# Minibinder edits against a Rhodobacterales nuclease

The target is a nuclease from Rhodobacterales, and the sequence used here may be a single domain of it. The binder is a helical, 94-residue minibinder.

Target sequence: MIRAAALALCAAAPAAAQDVVCLGTAPNWSLRITGDTARLRTTREIDFDIPHRARAEGRDWPRALTLIGLRDSAVVVLDRLQCDAHPVTAHVLTQRGTTPILLTGCCEVVR

Starting design: VAAFVAFVEEKARNDDFTAAEADERFDIAFEMLQIYQDDPENRRMLKSAMILLHRAEVRADRREDRRSRRRGRRGGGRGGRRARRRRRRRRRRR

Co-folded model of the target and the binder:
Amino acid sequence: MIRAAALALCAAAPAAAQDVVCLGTAPNWSLRITGDTARLRTTREIDFDIPHRARAEGRDWPRALTLIGLRDSAVVVLDRLQCDAHPVTAHVLTQRGTTPILLTGCCEVVR
Amino acid sequence: VAAFVAFVEEKARNDDFTAAEADERFDIAFEMLQIYQDDPENRRMLKSAMILLHRAEVRADRREDRRSRRRGRRGGGRGGRRARRRRRRRRRRR
């Protein structure tokens, strides 16, 4: 909105939609996003902060989130693409050890 | 599995989860999924419960944030909920 140009609402909009739960199988994994934090569970549980968010250049979707933990990092790409019975698809590229792992699954937006 | 899911559904319906309780039950549901997922019905029920549990956690966090704001205080020295949400979990049980 033109009158809202004095507001940094673009930065706040991801916070309004930030509460997402994503689940995948084969392998099983889950990702819970609450505010500017995330918790990824695979064989172990890793806590992250989310210092950066981005939208695809020139589009509103997909969106990328940078996840930074103590010994781990990841990039999450969320796309508004129907995934089974859920409105969002997630791809998680983890960076740990020598080989990154790419996870994919379905997400529900949580209010 | 059915009993666990029924417990989660009833407690969530009554809006009776704290954020910590919901978080703990989410982890339990994930572990059960590892064990019981070969049955499609168990898989469906556990995934549904996990979504419900995260929703419950978010709602519980919002309730407490509203209470803190309504009191008009600086959180009464209680950064505990924010710290809990942002801190690494201690090894709760392995």

The site lies mostly on the target's strands, where nonpolar V21, L23 and V110 sit near basic R32, R39 and R41 and acidic D19 and E108. Loop residues such as N28 and R111 border it. The binder meets this surface mainly through helices 2 and 3.

All structures and binding effects described here are computed predictions, not measurements. Each mutant is made from, and compared with, the baseline: the best design up to that point. Its edits carry forward only where stated.

## F26W

F26W is predicted to bind far worse. In binder helix 2, F26 rests against the target's V21, S30 and R32, whereas the mutant has no reliable placement on the target. The larger indole may not fit this space.

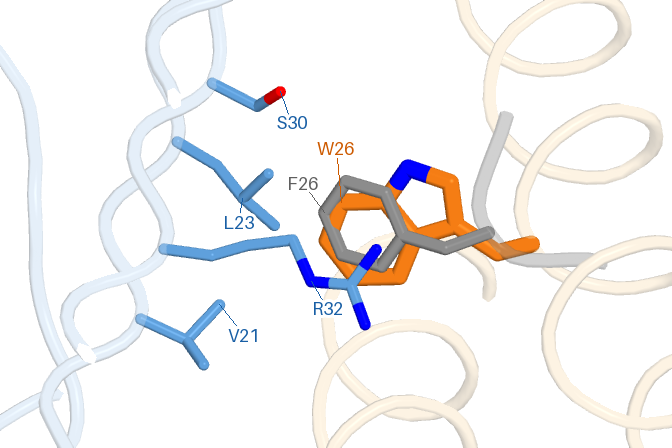
F26W beside target V21, L23, S30 and R32, with the old side chain gray, the new one orange and target residues blue. In every panel, a dashed line is a polar contact in that particular model; the text follows the consensus of the predictions, so the two can differ.

## E57A

E57A is predicted to be tolerated. Binder E57, in helix 3, forms a salt bridge with target R32, which alanine only grazes. The binder's H54 gains a hydrogen bond to R32, perhaps compensating, although binder D23 and D27 lose salt bridges and Q34 loses a hydrogen bond.

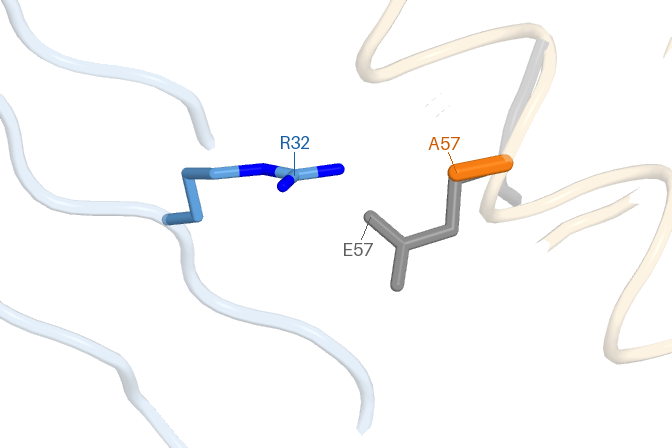
E57A beside target R32.

## F26W, F30Y and I51H

Together, F26W, F30Y and I51H give a large predicted loss. The original binder residues cover much of the site, including target V21, L23, W29 and S30, and the mutant cannot be docked with confidence. F26W is enough for such a loss alone, so the other edits cannot be judged.

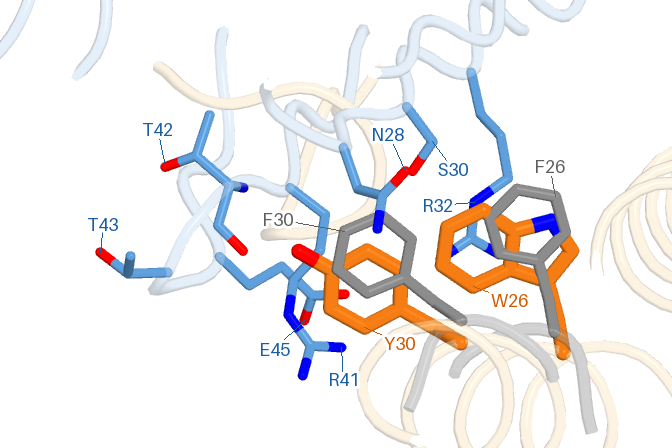
F30Y and F26W, laid onto the baseline pose, near target N28, S30, R32 and R41.

## F30L

F30L is predicted to diminish binding sharply. Binder F30, in helix 2, lies across target N28, W29, S30 and R41, and with leucine no dependable pose emerges. Leucine is still hydrophobic, which suggests that the broad, flat ring matters.

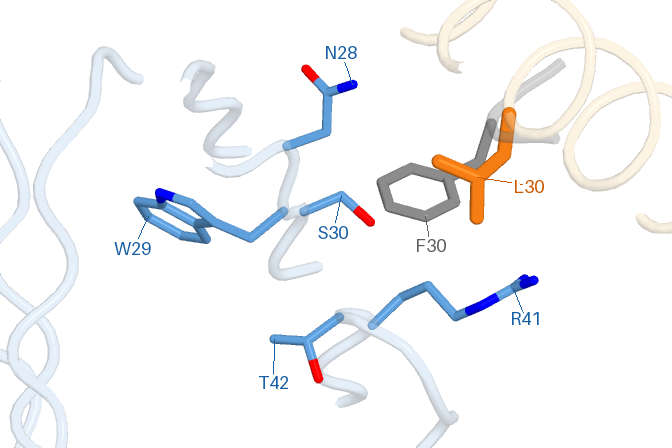
F30L, laid onto the baseline pose, near target N28, W29, S30 and R41.

## E57W

With E57W, predicted affinity is about the same. The salt bridge to target R32 gives way to contact with target T34. Binder H54 trades its hydrogen bond to the target's I33 backbone for one to R32, and binder D27 loses its bridge to R32. Position 57 appears to have room for bulk.

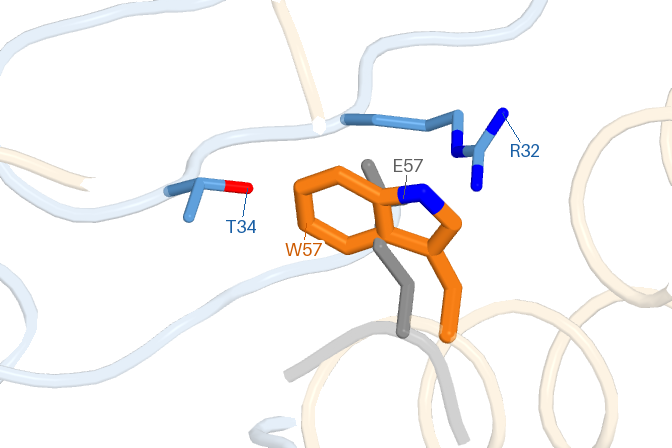
E57W beside target R32 and T34.

## F26Y

F26Y is predicted to be severely damaging. It adds only a hydroxyl to the ring that meets target V21, S30 and R32, yet the binder's placement becomes uncertain. As with tryptophan, a larger and more polar side chain seems to suit this spot poorly.

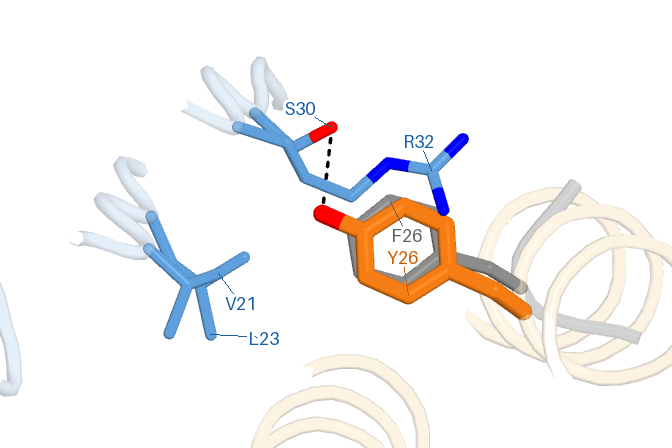
F26Y beside target V21, L23, S30 and R32.

## V58Y

Predicted affinity decreases steeply with V58Y. In binder helix 3, V58 touches target D19 and V110; tyrosine keeps only D19, and the pose shifts. Despite new contacts elsewhere, the salt bridges from binder D27 to target R32 and binder R62 to target D19 break. The ring is probably too bulky here.

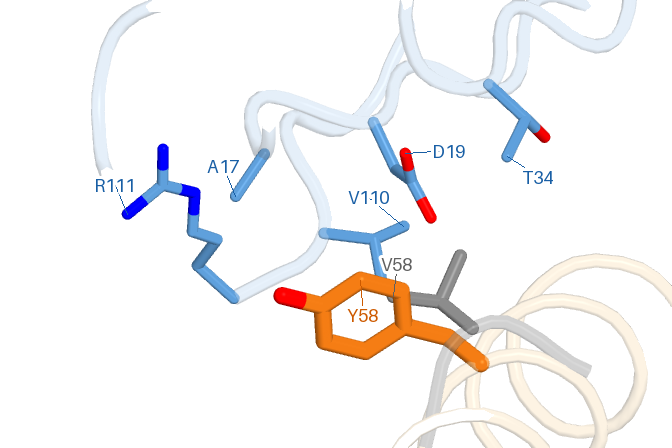
V58Y beside target D19, T34, V110 and R111.

## F30N, I51R and R62D

The combination of F30N, I51R and R62D is predicted to bind much worse. It replaces hydrophobic contacts at binder positions 30 and 51 and reverses the charge that pairs with target D19. No trustworthy pose remains, and any of these edits could be responsible.

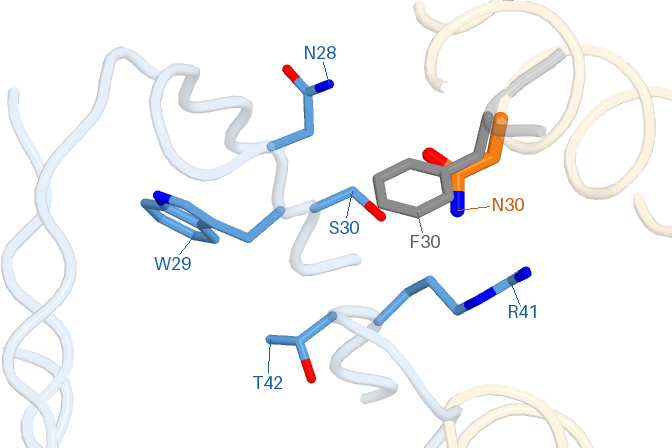
F30N, laid onto the baseline pose, near target N28, W29, S30 and R41.

## E31A

E31A brings a large predicted loss. Binder E31, in helix 2, forms a salt bridge with target R41, and without it the model finds no convincing arrangement. This charge pair may help hold the helix in place.

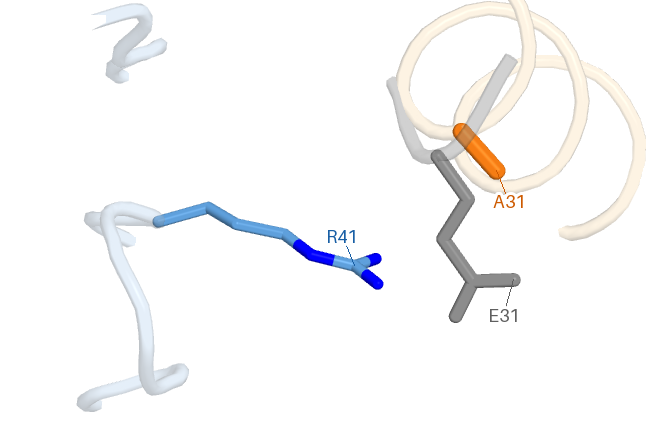
E31A beside target R41.

## V8I, T18S and D39N

V8I, T18S and D39N together are predicted to diminish binding greatly. These binder positions, in helix 1 and in loops, make no lasting contact with the target before or after. The contacts do not explain the result.

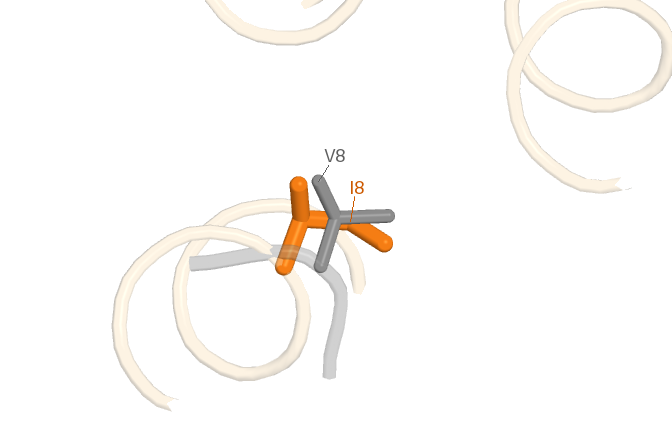
V8I, with no target residue close enough to draw.

## V58D

V58D is predicted to bind worse. The binder adopts a different pose, in which aspartate leaves target D19 and V110 and only brushes target R32 and T34. A carboxylate is plausibly unwelcome between an acid and a nonpolar side chain, where compact valine fits.

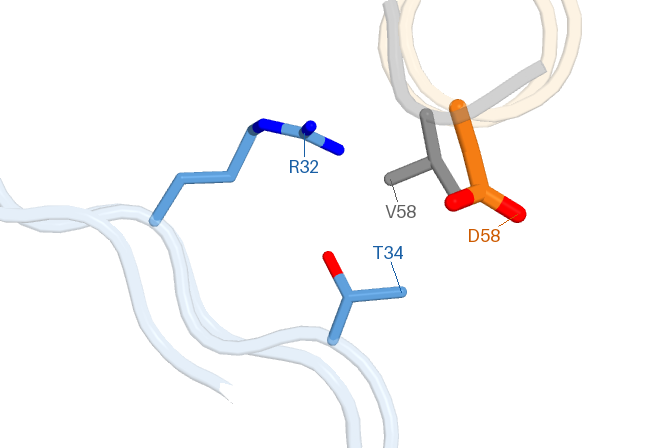
V58D near target R32 and T34, with the old binder laid onto the new pose.

## Q34E

Q34E is predicted to boost binding, and becomes the baseline. Binder Q34, in helix 2, hydrogen-bonds to target N28, while glutamate only skims target N28 and T42. Binder R91 also comes near the like-charged target R39. Neither change accounts for the gain.

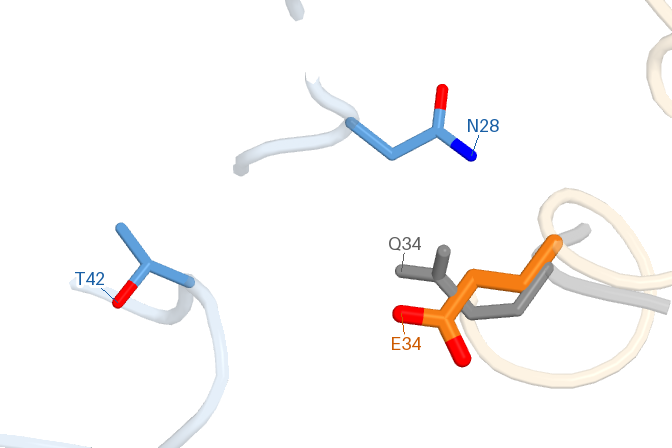
Q34E beside target N28 and T42.

## H54F

Predicted affinity increases with H54F, which joins Q34E in the baseline. In binder helix 3, histidine hydrogen-bonds to the backbone of target V20 and I33. Phenylalanine gives up those bonds, keeps the contacts with target V21, R32 and V110, and also lies against D19 and V20. Binder R55 gains a salt bridge to target E108. A nonpolar ring likely suits this valine-rich patch better.

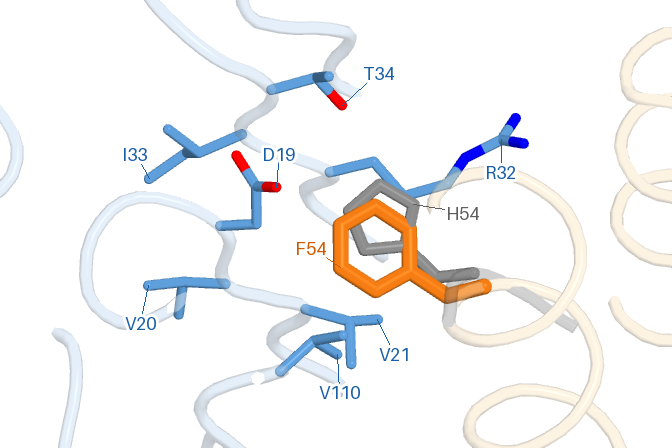
H54F among target D19, V20, V21, R32, I33 and V110.

## R43Q, K47Q and R78E

R43Q, K47Q and R78E are jointly predicted to be advantageous, and all enter the baseline. In binder helix 3, position 43 loses its hydrogen bond to target N28, while position 47 stays against target L23. Position 78, in helix 4, has no steady contact.

Elsewhere, binder L33 gains a backbone hydrogen bond to target N28, I51 contacts target L23, and E57 bridges to target R39. Less positive charge may help against an arginine-rich site, but no single edit can be credited.

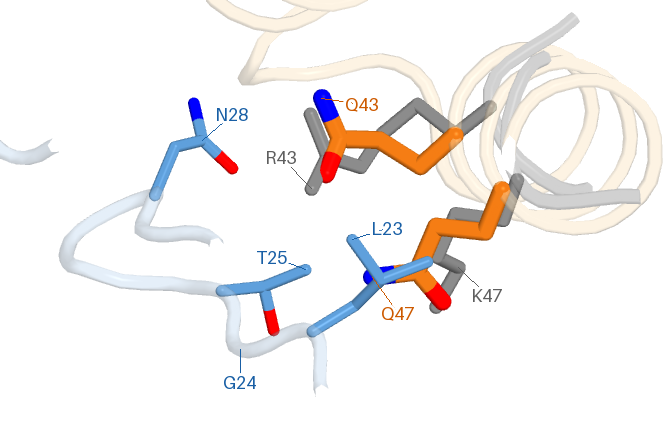
K47Q and R43Q near target L23, G24, T25 and N28.

## E34Q

The reversion E34Q leaves predicted binding about the same. Glutamine restores the hydrogen bond to target N28 without evident benefit, so the earlier advantage of glutamate may depend on the rest of the sequence. The baseline keeps E34.

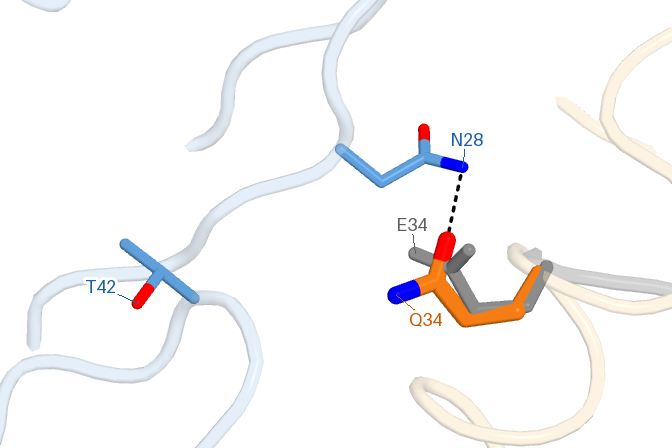
E34Q beside target N28 and T42.

## R81L

R81L is predicted to be tolerated. Neither residue at this position in binder helix 4 has a persistent contact with the target, and removing this positive charge brings no evident benefit.

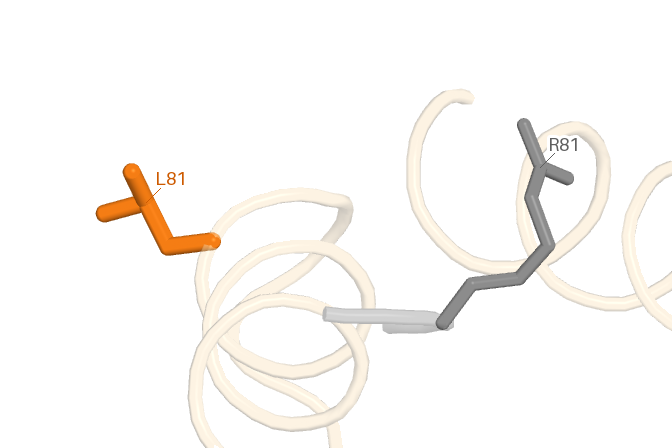
R81L, with the old binder laid onto the new pose and no target residue close enough to draw.

## F26P

F26P is predicted to be highly damaging. The ring that meets target V21, S30 and R32 is gone, and no credible pose is found. Proline may also distort binder helix 2. Given the tryptophan and tyrosine results, this spot seems to need phenylalanine's particular shape.

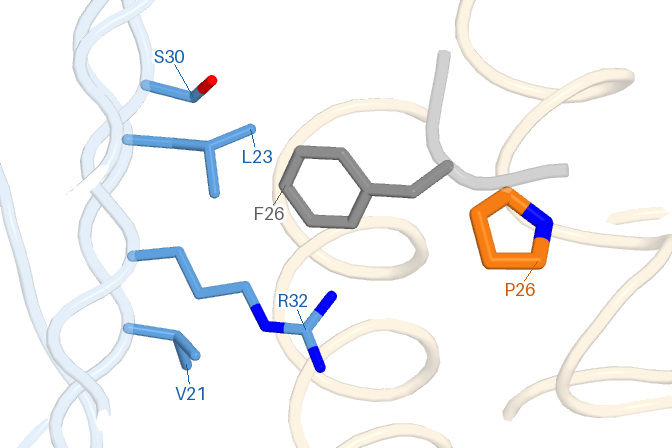
F26P beside target V21, L23, S30 and R32.

## L33F

L33F gives neither a predicted gain nor a loss. This binder helix 2 position keeps its backbone hydrogen bond to target N28, and the ring adds contact with target T25 and N28. Binder Q43 also hydrogen-bonds to N28. Extra contact with this loop seems to count for little.

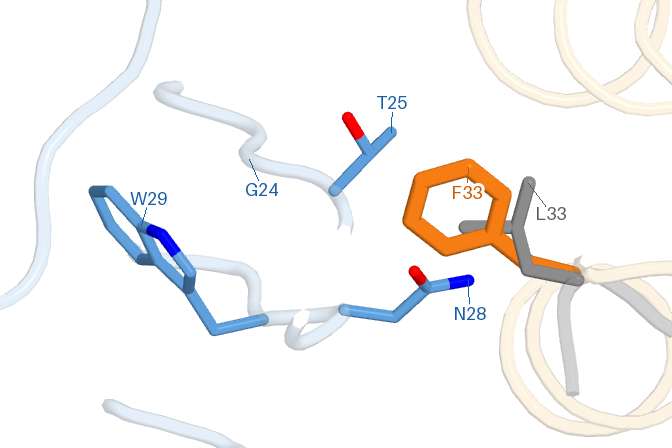
L33F beside target G24, T25, N28 and W29.

## E57S

Predicted affinity is essentially unchanged by E57S. Serine drops the salt bridges to target R32 and R39, and the pose shifts, costing binder D23 its bridge to target R39 and I51 its contact with target V21. As with alanine and tryptophan, the charge at position 57 appears dispensable.

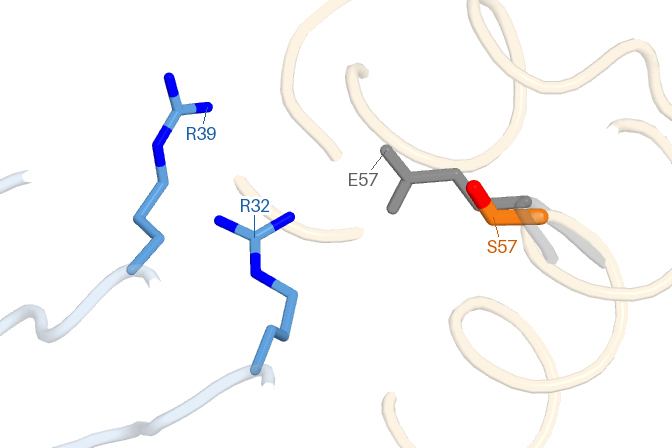
E57S near target R32 and R39.

## Final design

The best design carries Q34E, R43Q, K47Q, H54F and R78E. It is predicted to bind far better than the starting design, and its interface is modelled with confidence.

Final sequence: VAAFVAFVEEKARNDDFTAAEADERFDIAFEMLEIYQDDPENQRMLQSAMILLFRAEVRADRREDRRSRRRGRRGGGEGGRRARRRRRRRRRRR

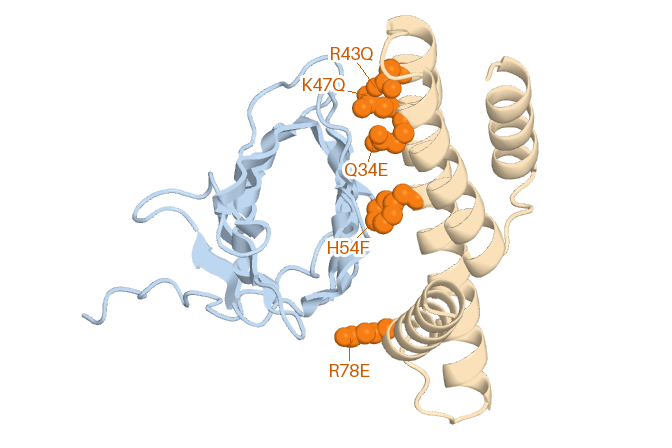
The final complex, with the target pale blue, the binder pale orange and side chains that differ from the start as orange spheres.

## What the target wants from a binder

The predictions favor phenylalanine at binder positions 26, 30 and 54. F26 and F54 both meet target V21 and R32, while F30 covers target N28, W29, S30 and R41. They also favor compact, nonpolar V58 against target V110, and acidic E31 paired with target R41.

Other contacts persist without being tested singly. Binder M50 and I51 cover target L23, binder D23 and D27 pair with the target's arginines, and binder R55 and R62 pair with target E108 and D19. The glutamines at 43 and 47 and the glutamate at 78 are favored only as a set.

Binder positions 33, 34, 57 and 81 accept the alternatives tried, so a visible salt bridge or hydrogen bond is not always a needed one. The predictions argue against larger, more polar or helix-breaking residues at 26, leucine at 30, bulk or negative charge at 58, and removing the acid at 31. Even conservative edits away from the interface, taken together, can bring a large predicted loss.